# Mutating an antibody against a DUF3805 protein

The surface this antibody Fv covers is a patch of strands, loops and a little helix on a DUF3805 domain-containing protein from Planctomycetota. Acidic and basic side chains mingle there with a leucine and a tryptophan.

Target: MPATFEALGLKFLYPDNWKIAERASDEGIEGTTFDLPTGGFFSIERARGLASNDELIENIQAAIAKEYGEVEVDPVEMDDALPGEQTVDFRFYYLDLVIVSRLMIARIDDWKFVIQMQAESRDFEANELVMAAILKQIRG

Starting binder: VH: QVQLVQSGAEVKKPGASVKVSCKASGYTFTDYDIHWVRQAPGQGLEWMGRIYPYSGDTKYAPRLQDRVTMTRDTSTSTVYMELSSLRSEDTAVYYCARNTIFGLSYWGQGTTVTVSS VL: DVVMTQSPLSLPVTLGQPASISCKSSQSLLDRSGVNYLNWFQQRPGQSPRRLIYEASNRSSGVPDRFSGSGSGTDFTLKISRVEAEDVGVYYCMQTLEYPLTFGQGTRLEIK

Predicted complex (target, then binder):
């Protein structure tokens, strides 16, 4: 049975075996992270600043590279992308596993959302359609 | 009903500092950056920097980064811009502005700072 | 830094006639998402700037439809289809692609 997320001005259904992780956030609303049952995560955060999509992507790439070393960056073209949306895949290694992190930037109302799913490549493939379904629900 | 209300005009001598306040209302103060833009008499607009009130994180224009400091007080929903080592060229109207993802959407009324000997 | 260049710097216009203001950037403001990171502002005499246009072509709420923005990449245009007396002021373009944010020099619009 799916669960319902309703926060950040968003409402969507997600798998009920995804667990909302507690975040250390003392002020303001930043986002929510879900732990996948197989060890990855899905996250959704509101961006508030004027940072361009390129700047957001570069910052995330730098953070991954700092933590995990060399990262491959692949732009992803989405057939149904709306103006201002952008998708990028990051690929890197952790403990000899290939990790895929998909970053999607979307604009809902007056907010920019940074949506990310990161998992081992086979787990990512198994959950890719769930991520797509969540984006479609957020768009309305 | 987003409002940015700035402190009153200031007259300063060269070498002094000035601290201009910008009080925000009508929205969640910590959700958006506050930017500072100045305009010398008869001149164009110059971006000075911005602050993210949630964390206090700042970014300054490289030309000013040695002399400008931006702070905030979340309990009063107020941002401050302090410019030190004032020169006559710093005579300007100083604006605060709140962004949206689309740009600088809301502006304060401006604060005139005059630097004269 | 991205340099923004406006022309003309002074624009005398007859009431009811069109006006056109050019803004050029030193690098492309268009990203892969199809967004141009460009604002247009109006500053009436003695007032704070007011955003007219965002993302090169979208009117801000409350801006009359006689204002329109166009262009992409490095070349942008603000048009006023029929100038009214209240349109007197200085117009600025501004890029939001990267920090520091930078403005054009401004175009002063006056009625002949």
């Amino acid at each position: 049975m799916p669960a319902t997320f309703e926060a950040l001005g968003l409402k969507f259904l997600y798998p009920d075996n995804w667990k909302i992780a507690e975040r250390a956030s003392d002020e303001g609303i930043e986002g929510t992270t879900f732990d996948l049952p197989t060890g990855g995560f899905f996250s959704i955060e509101r961006a508030r600043g004027l940072a361009s999509n390129d700047e957001l992507i570069e910052n995330i790439q730098a953070a991954i590279a700092k933590e995990y070393g060399e990262v491959e960056v692949d732009p992803v073209e989405m057939d149904d992308a709306l103006p201002g949306e952008q998708t990028v895949d990051f690929r890197f290694y952790y403990l000899d596993l290939v990790i895929v992190s998909r970053l999607m930037i979307a604009r809902i109302d007056d907010w920019k959302f940074v949506i990310q799913m990161q998992a081992e490549s086979r787990d990512f493939e198994a959950n890719e359609l769930v991520m797509a379904a969540i984006l479609k629900q957020i768009r309305g | 009903q987003v409002q940015l209300v700035q402190s009153g005009a200031e007259v300063k001598k060269p070498g002094a500092s000035v601290k201009v306040s910008c009080k925000a209302s009508g929205y969640t103060f910590t959700d958006y950056d506050i930017h500072w833009v100045r305009q010398a008499p008869g001149q164009g607009l110059e971006w000075m920097g911005r602050i993210y009130p949630y964390s206090g994180d700042t970014k300054y224009a490289p030309r000013l980064q040695d002399r400008v400091t931006m702070t905030r007080d979340t309990s009063t929903s107020t941002v401050y811009m302090e410019l030190s080592s004032l020169r006559s060229e710093d005579t300007a109207v100083y604006y605060c502005a709140r962004n949206t993802i689309f740009g600088l959407s809301y502006w304060g009324q401006g604060t005139t700072v005059t630097v004269s000997s | 830094d991205v340099v923004m260049t406006q022309s003309p710097l002074s624009l005398p216009v007859t009431l009811g006639q069109p006006a056109s203001i050019s803004c050029k950037s030193s690098q492309s403001l268009l990203d892969r998402s199809g967004v141009n990171y460009l604002n247009w502002f109006q500053q009436r005499p003695g007032q704070s700037p007011r955003r007219l246009i965002y993302e090169a072509s979208n009117r801000s709420s409350g801006v009359p439809d006689r204002f329109s923005g166009s262009g992409s990449g490095t070349d942008f245009t603000l048009k006023i289809s029929r100038v009214e007396a209240e349109d007197v002021g200085v117009y600025y373009c501004m890029q939001t692609l990267e920090y520091p944010l930078t403005f054009g020099q401004g175009t002063r619009l006056e009625i002949k």

All structures and binding effects here are computed, not measured. Binder residues carry H: (heavy) or L: (light), target residues have no prefix, and numbering is sequential along each chain. Each variant is built on and compared with the template, the best design so far, which only a better variant replaces.

## H:Ile101Ala + L:Ser33Arg

Problem: H:Ile101 rests against Arg107, Asp110, Trp111 and Lys112, while L:Ser33 shares a backbone hydrogen bond with Gly84. Will this variant bind worse?

Solution: Yes, far worse, by prediction. No reliable pose emerges. Alanine may leave a cavity, or arginine may crowd Gly84.

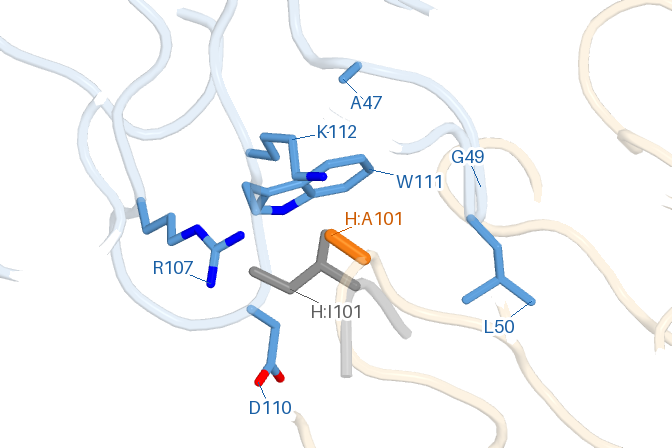
H:Ile101Ala (old side chain gray, new orange) with target residues in blue, including Asp110 and Trp111. Throughout, dashed lines are the polar contacts of just the one model drawn; only those that persist from model to model count as bonds in the text.

## L:Arg32Lys + L:Ser33Met

Problem: L:Arg32 touches Pro75, and L:Ser33 lies against Gly84. If we make these mutations, do we lose affinity?

Solution: Yes, predicted affinity falls sharply. The binder's placement is uncertain. Lysine preserves the charge, so methionine's bulk is a plausible culprit.

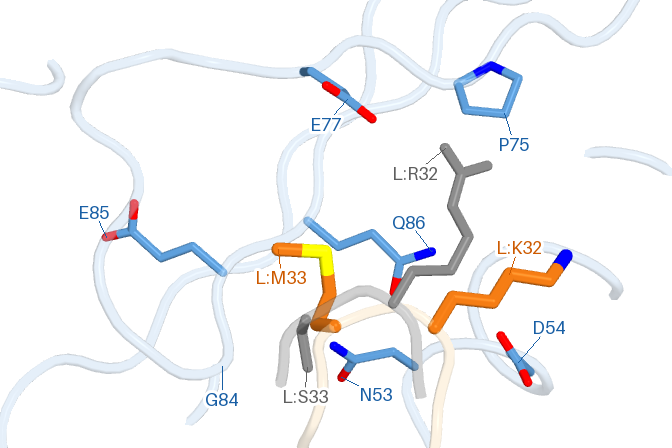
L:Arg32Lys + L:Ser33Met with Pro75 and Gly84.

## H:Asp31Trp + L:Arg32Trp

Problem: H:Asp31 forms a salt bridge with Arg46 and touches Trp111; L:Arg32 meets Pro75. What's the verdict on two tryptophans?

Solution: Unfavourable, with weaker predicted binding. L:Trp32 contacts Ile57, Val73, Pro75, Gln86 and Val88, and its backbone hydrogen-bonds to Asp54. H:Trp31 keeps both neighbours but loses the salt bridge, which may outweigh that packing.

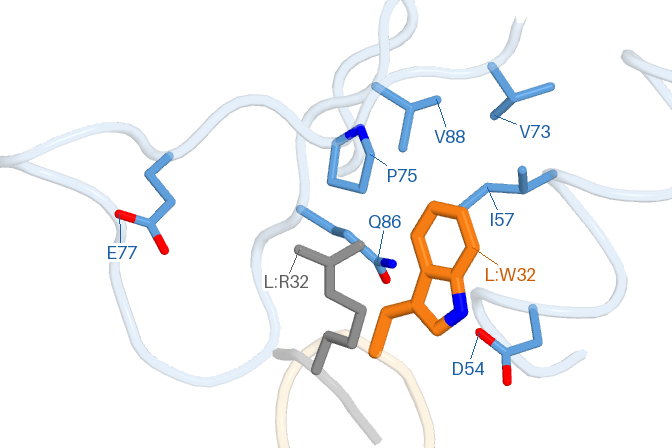
L:Arg32Trp with Ile57, Val73 and Pro75.

## L:Asp31Thr + L:Ser33Asn

Problem: L:Asp31 grazes Asn53, Asp54 and Gln86; L:Ser33 bonds to Gly84. Is the binder improved by this pair?

Solution: It appears not; modelled binding worsens greatly. Without a dependable pose the cause is unclear, though either mutation could reshape CDR-L1.

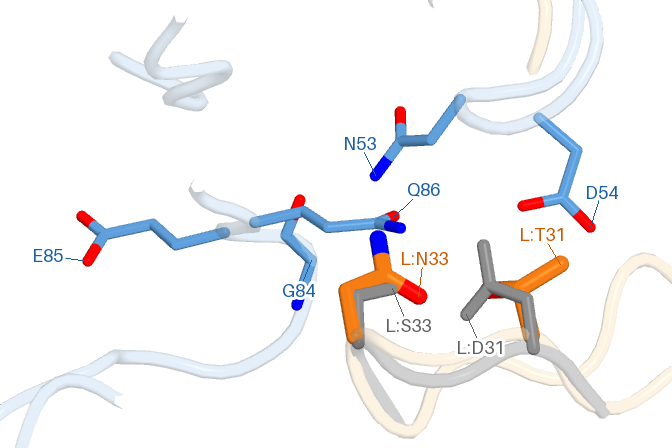
L:Asp31Thr + L:Ser33Asn, overlaid on the template's pose, with Asn53 and Gly84.

## L:Tyr37Arg + L:Leu97Pro

Problem: L:Tyr37 touches Ser52 and hydrogen-bonds to Asn53's backbone; L:Leu97's backbone bonds to Ser52. How does this variant's affinity compare with the template's?

Solution: It is predicted to fall short. L:Arg37 sits near Lys112, suggesting repulsion. L:Pro97, which has no backbone NH to donate, makes no lasting contact.

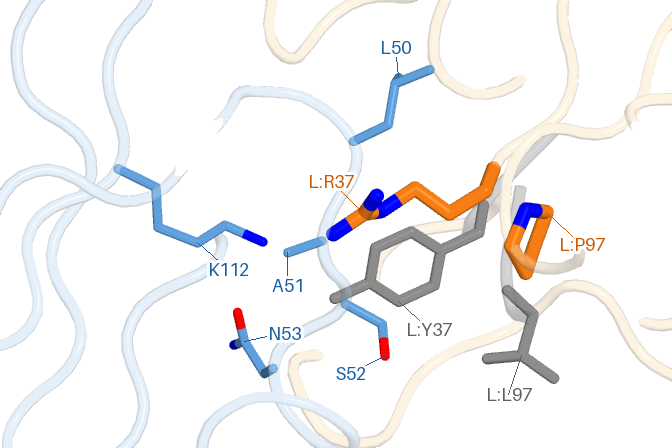
L:Tyr37Arg + L:Leu97Pro with Ser52, Asn53 and Lys112.

## H:Tyr52Asp + H:Asn99Gln

Problem: H:Tyr52 leans on Arg48; H:Asn99 hydrogen-bonds to Arg48's backbone and touches Leu50. Are these mutations likely to make the binder stickier?

Solution: No, predicted binding is about unchanged. H:Asp52 forms a salt bridge with Arg48, and H:Gln99 shifts its hydrogen bond to Gly49's backbone. The exchanges may roughly cancel, and the template stays.

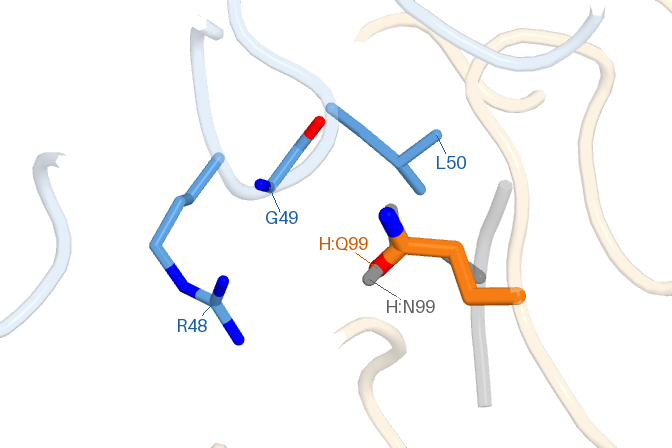
H:Asn99Gln with Arg48, Gly49 and Leu50.

## H:Tyr52Phe + L:Ser33Arg

Problem: H:Tyr52 contacts Arg48, and L:Ser33 contacts Gly84. Is this variant going to bind worse?

Solution: Yes, much worse in the prediction, with no trustworthy pose. Phenylalanine retains the ring, so suspicion falls on L:Ser33Arg, shared with the first variant.

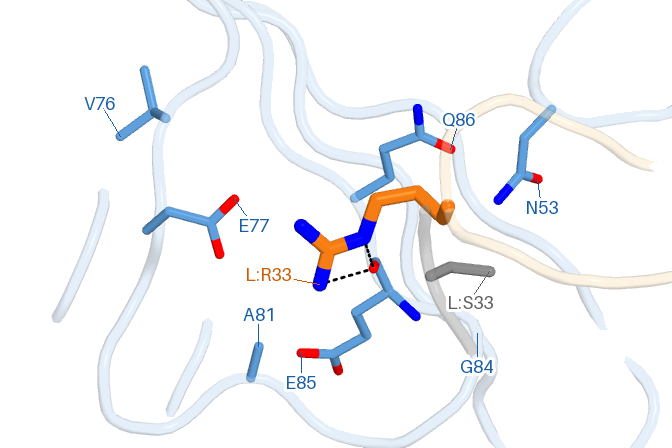
L:Ser33Arg with Gly84, Glu85 and Gln86.

## H:Thr100Ser + H:Ile101Asp

Problem: H:Thr100 brushes Leu50, while H:Ile101 nestles among Arg107, Asp110, Trp111 and Lys112. Do these mutations cost affinity?

Solution: Yes, computed affinity drops steeply. No pose is convincing. Aspartate probably makes a poor substitute for hydrophobic packing, especially beside the acidic Asp110.

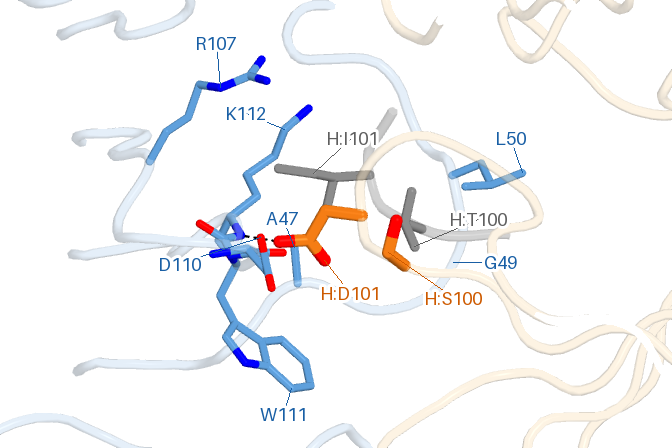
H:Thr100Ser + H:Ile101Asp with Leu50, Asp110 and Trp111.

## L:Asp31Leu + L:Thr96Asn

Problem: L:Asp31 skims Asn53, Asp54 and Gln86; L:Thr96 rests on Leu50. What's the verdict here?

Solution: Unfavourable, with far weaker predicted binding. The binder cannot be placed reliably, so contacts offer no explanation. L:Asp31 may help shape its loop.

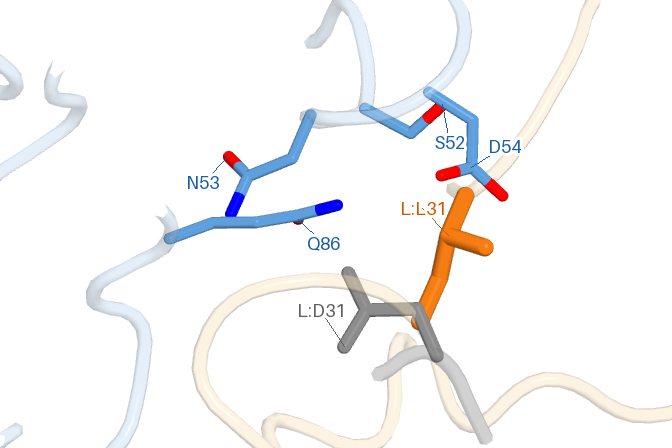
L:Asp31Leu, overlaid on the template's pose, with Asn53, Asp54 and Gln86.

## H:Phe102Tyr + L:Val35Ile

Problem: H:Phe102 lies against Asp110, and L:Val35 scarcely reaches Gly84 and Arg107. Do these mutations improve the binder?

Solution: It appears so: predicted binding strengthens, and this becomes the template. H:Tyr102 adds a hydrogen bond to Asp110, while the longer L:Ile35 settles against Gly84 and Arg107. Either extension could be responsible.

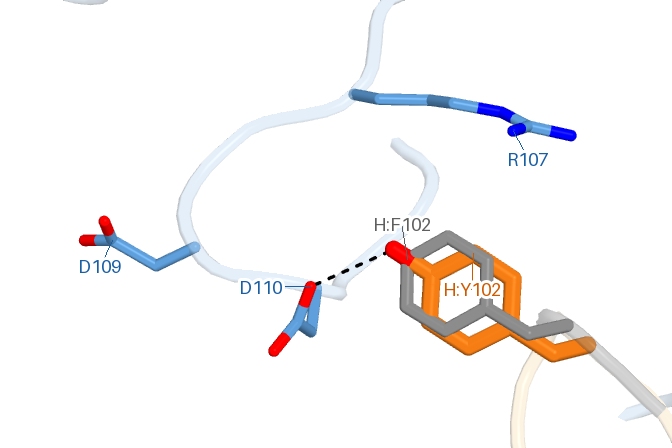
H:Phe102Tyr with Arg107, Asp109 and Asp110.

## H:Asp31Ile + H:Thr100Ile

Problem: H:Asp31 pairs with Arg46 and touches Trp111; H:Thr100 grazes Leu50. How do two isoleucines compare with the template?

Solution: They fall short in computed affinity. H:Ile31 retains only Trp111, H:Ile100 adds little, and hydrogen bonds elsewhere to Arg48, Asp110 and Ser52 disappear. As with tryptophan at H:31, losing the salt bridge probably hurts.

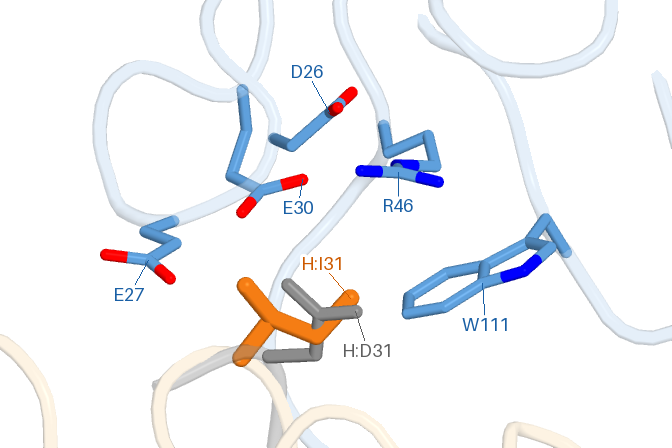
H:Asp31Ile with Arg46 and Trp111.

## H:Asp57Leu + H:Tyr102Asp

Problem: H:Asp57 lightly touches Arg48, and H:Tyr102 hydrogen-bonds to Asp110. Is this variant likely to be stickier?

Solution: No, it is predicted to be far less sticky. H:Leu57 makes only glancing contacts, and H:Asp102 leaves Asp110, plausibly repelled. H:Asp33 and H:Asn99 also lose their bonds to Arg48.

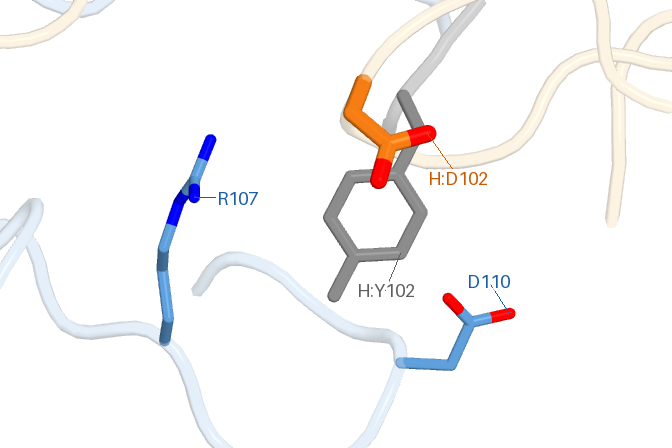
H:Tyr102Asp with Arg107 and Asp110.

## H:Tyr54Lys + H:Asn99Phe

Problem: H:Tyr54 touches Gly28; H:Asn99 bonds to Arg48's backbone and contacts Leu50. Will this variant bind worse?

Solution: No, it is predicted to bind better and becomes the template. H:Lys54 forms a salt bridge with Glu30 despite nearby Arg46, and H:Phe99 gives Leu50 a hydrophobic partner. Either may help. Meanwhile, H:Tyr32 and H:Arg98 take over Asp110 from H:Tyr102.

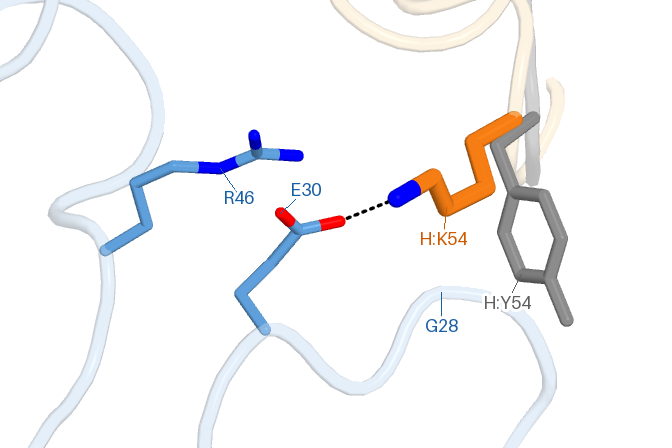
H:Tyr54Lys with Gly28, Glu30 and Arg46, the old binder overlaid on the new pose.

## H:Asp33Glu + L:Arg32Ser + L:Thr96Gln

Problem: In this template, L:Arg32 forms a salt bridge with Asp54, H:Asp33 just reaches Gly49, and L:Thr96 brushes Leu50. If we change all three, do we lose affinity?

Solution: No, we gain predicted affinity, and all three carry forward. H:Glu33 hydrogen-bonds to Gly49's backbone and L:Ser32 to Asp54 and Gln86, while L:Gln96 stays peripheral. The new bonds plausibly explain the gain, though no mutation is isolated.

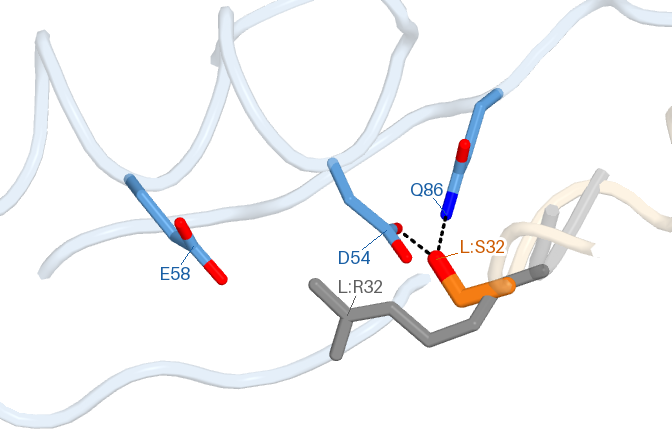
L:Arg32Ser with Asp54, Glu58 and Gln86.

## H:Lys54Gly + H:Ile101Val

Problem: H:Lys54 pairs with Glu30 and touches Glu27; H:Ile101 contacts Arg107, Asp110 and Trp111. What's the verdict on shrinking both?

Solution: Unfavourable, with weaker modelled binding. H:Gly54 has no stable contact. H:Val101 gains Lys112 and a backbone hydrogen bond with Asp110 but loses Arg107. The missing salt bridge may be the larger cost.

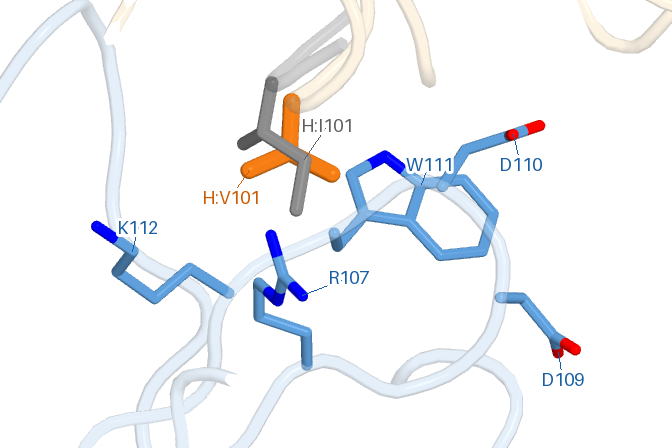
H:Ile101Val with Arg107, Asp110 and Trp111.

## H:Lys54Gly + H:Ile101Val + L:Asp31Glu

Problem: The same heavy-chain pair now comes with a change at L:Asp31, which hydrogen-bonds to Asn53's backbone beside Asp54. Is the binder improved?

Solution: It appears not; predicted binding worsens. L:Glu31 bonds to the backbones of Asn53 and Asp54 but remains near Asp54's negative charge. It apparently cannot offset the heavy-chain losses.

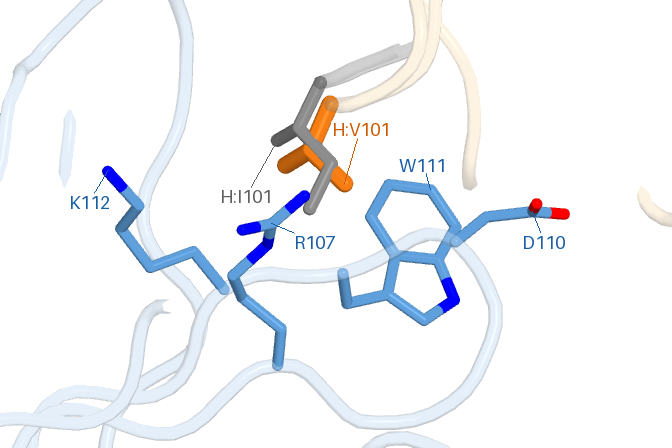
H:Ile101Val with Asp110, Trp111 and Lys112.

## What this target wants

The best design carries H:Asp33Glu + H:Tyr54Lys + H:Asn99Phe + H:Phe102Tyr + L:Arg32Ser + L:Val35Ile + L:Thr96Gln. It is predicted to bind far better than the start, with a confidently modelled interface.

Final binder: VH: QVQLVQSGAEVKKPGASVKVSCKASGYTFTDYEIHWVRQAPGQGLEWMGRIYPKSGDTKYAPRLQDRVTMTRDTSTSTVYMELSSLRSEDTAVYYCARFTIYGLSYWGQGTTVTVSS VL: DVVMTQSPLSLPVTLGQPASISCKSSQSLLDSSGINYLNWFQQRPGQSPRRLIYEASNRSSGVPDRFSGSGSGTDFTLKISRVEAEDVGVYYCMQQLEYPLTFGQGTRLEIK

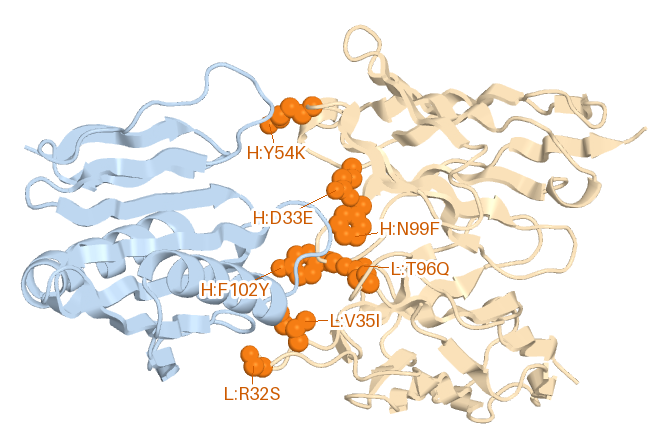
The final complex, with the target pale blue, the binder pale orange and mutated side chains as orange spheres.

Because mutations always come in groups, these lessons are inferences. The predictions favour hydrophobic packing by H:Ile101 against Arg107, Asp110 and Trp111, by H:Phe99 against Leu50, and by L:Ile35 against Gly84 and Arg107.

They also favour complementary charges: H:Asp31 with Arg46, H:Lys54 with Glu30, H:Asp57 with Arg48, H:Arg98 with Asp110, and L:Glu55 with Arg107. Polar side chains add hydrogen bonds, linking H:Glu33 to Gly49, L:Ser32 to Asp54 and Gln86, and L:Ser33 and L:Tyr37 to Asn53.

The predictions argue against enlarging L:Ser33, shrinking H:Ile101, putting aspartate at H:101 or H:102, placing arginine near Lys112, or giving up the aspartate at position 31 of either chain.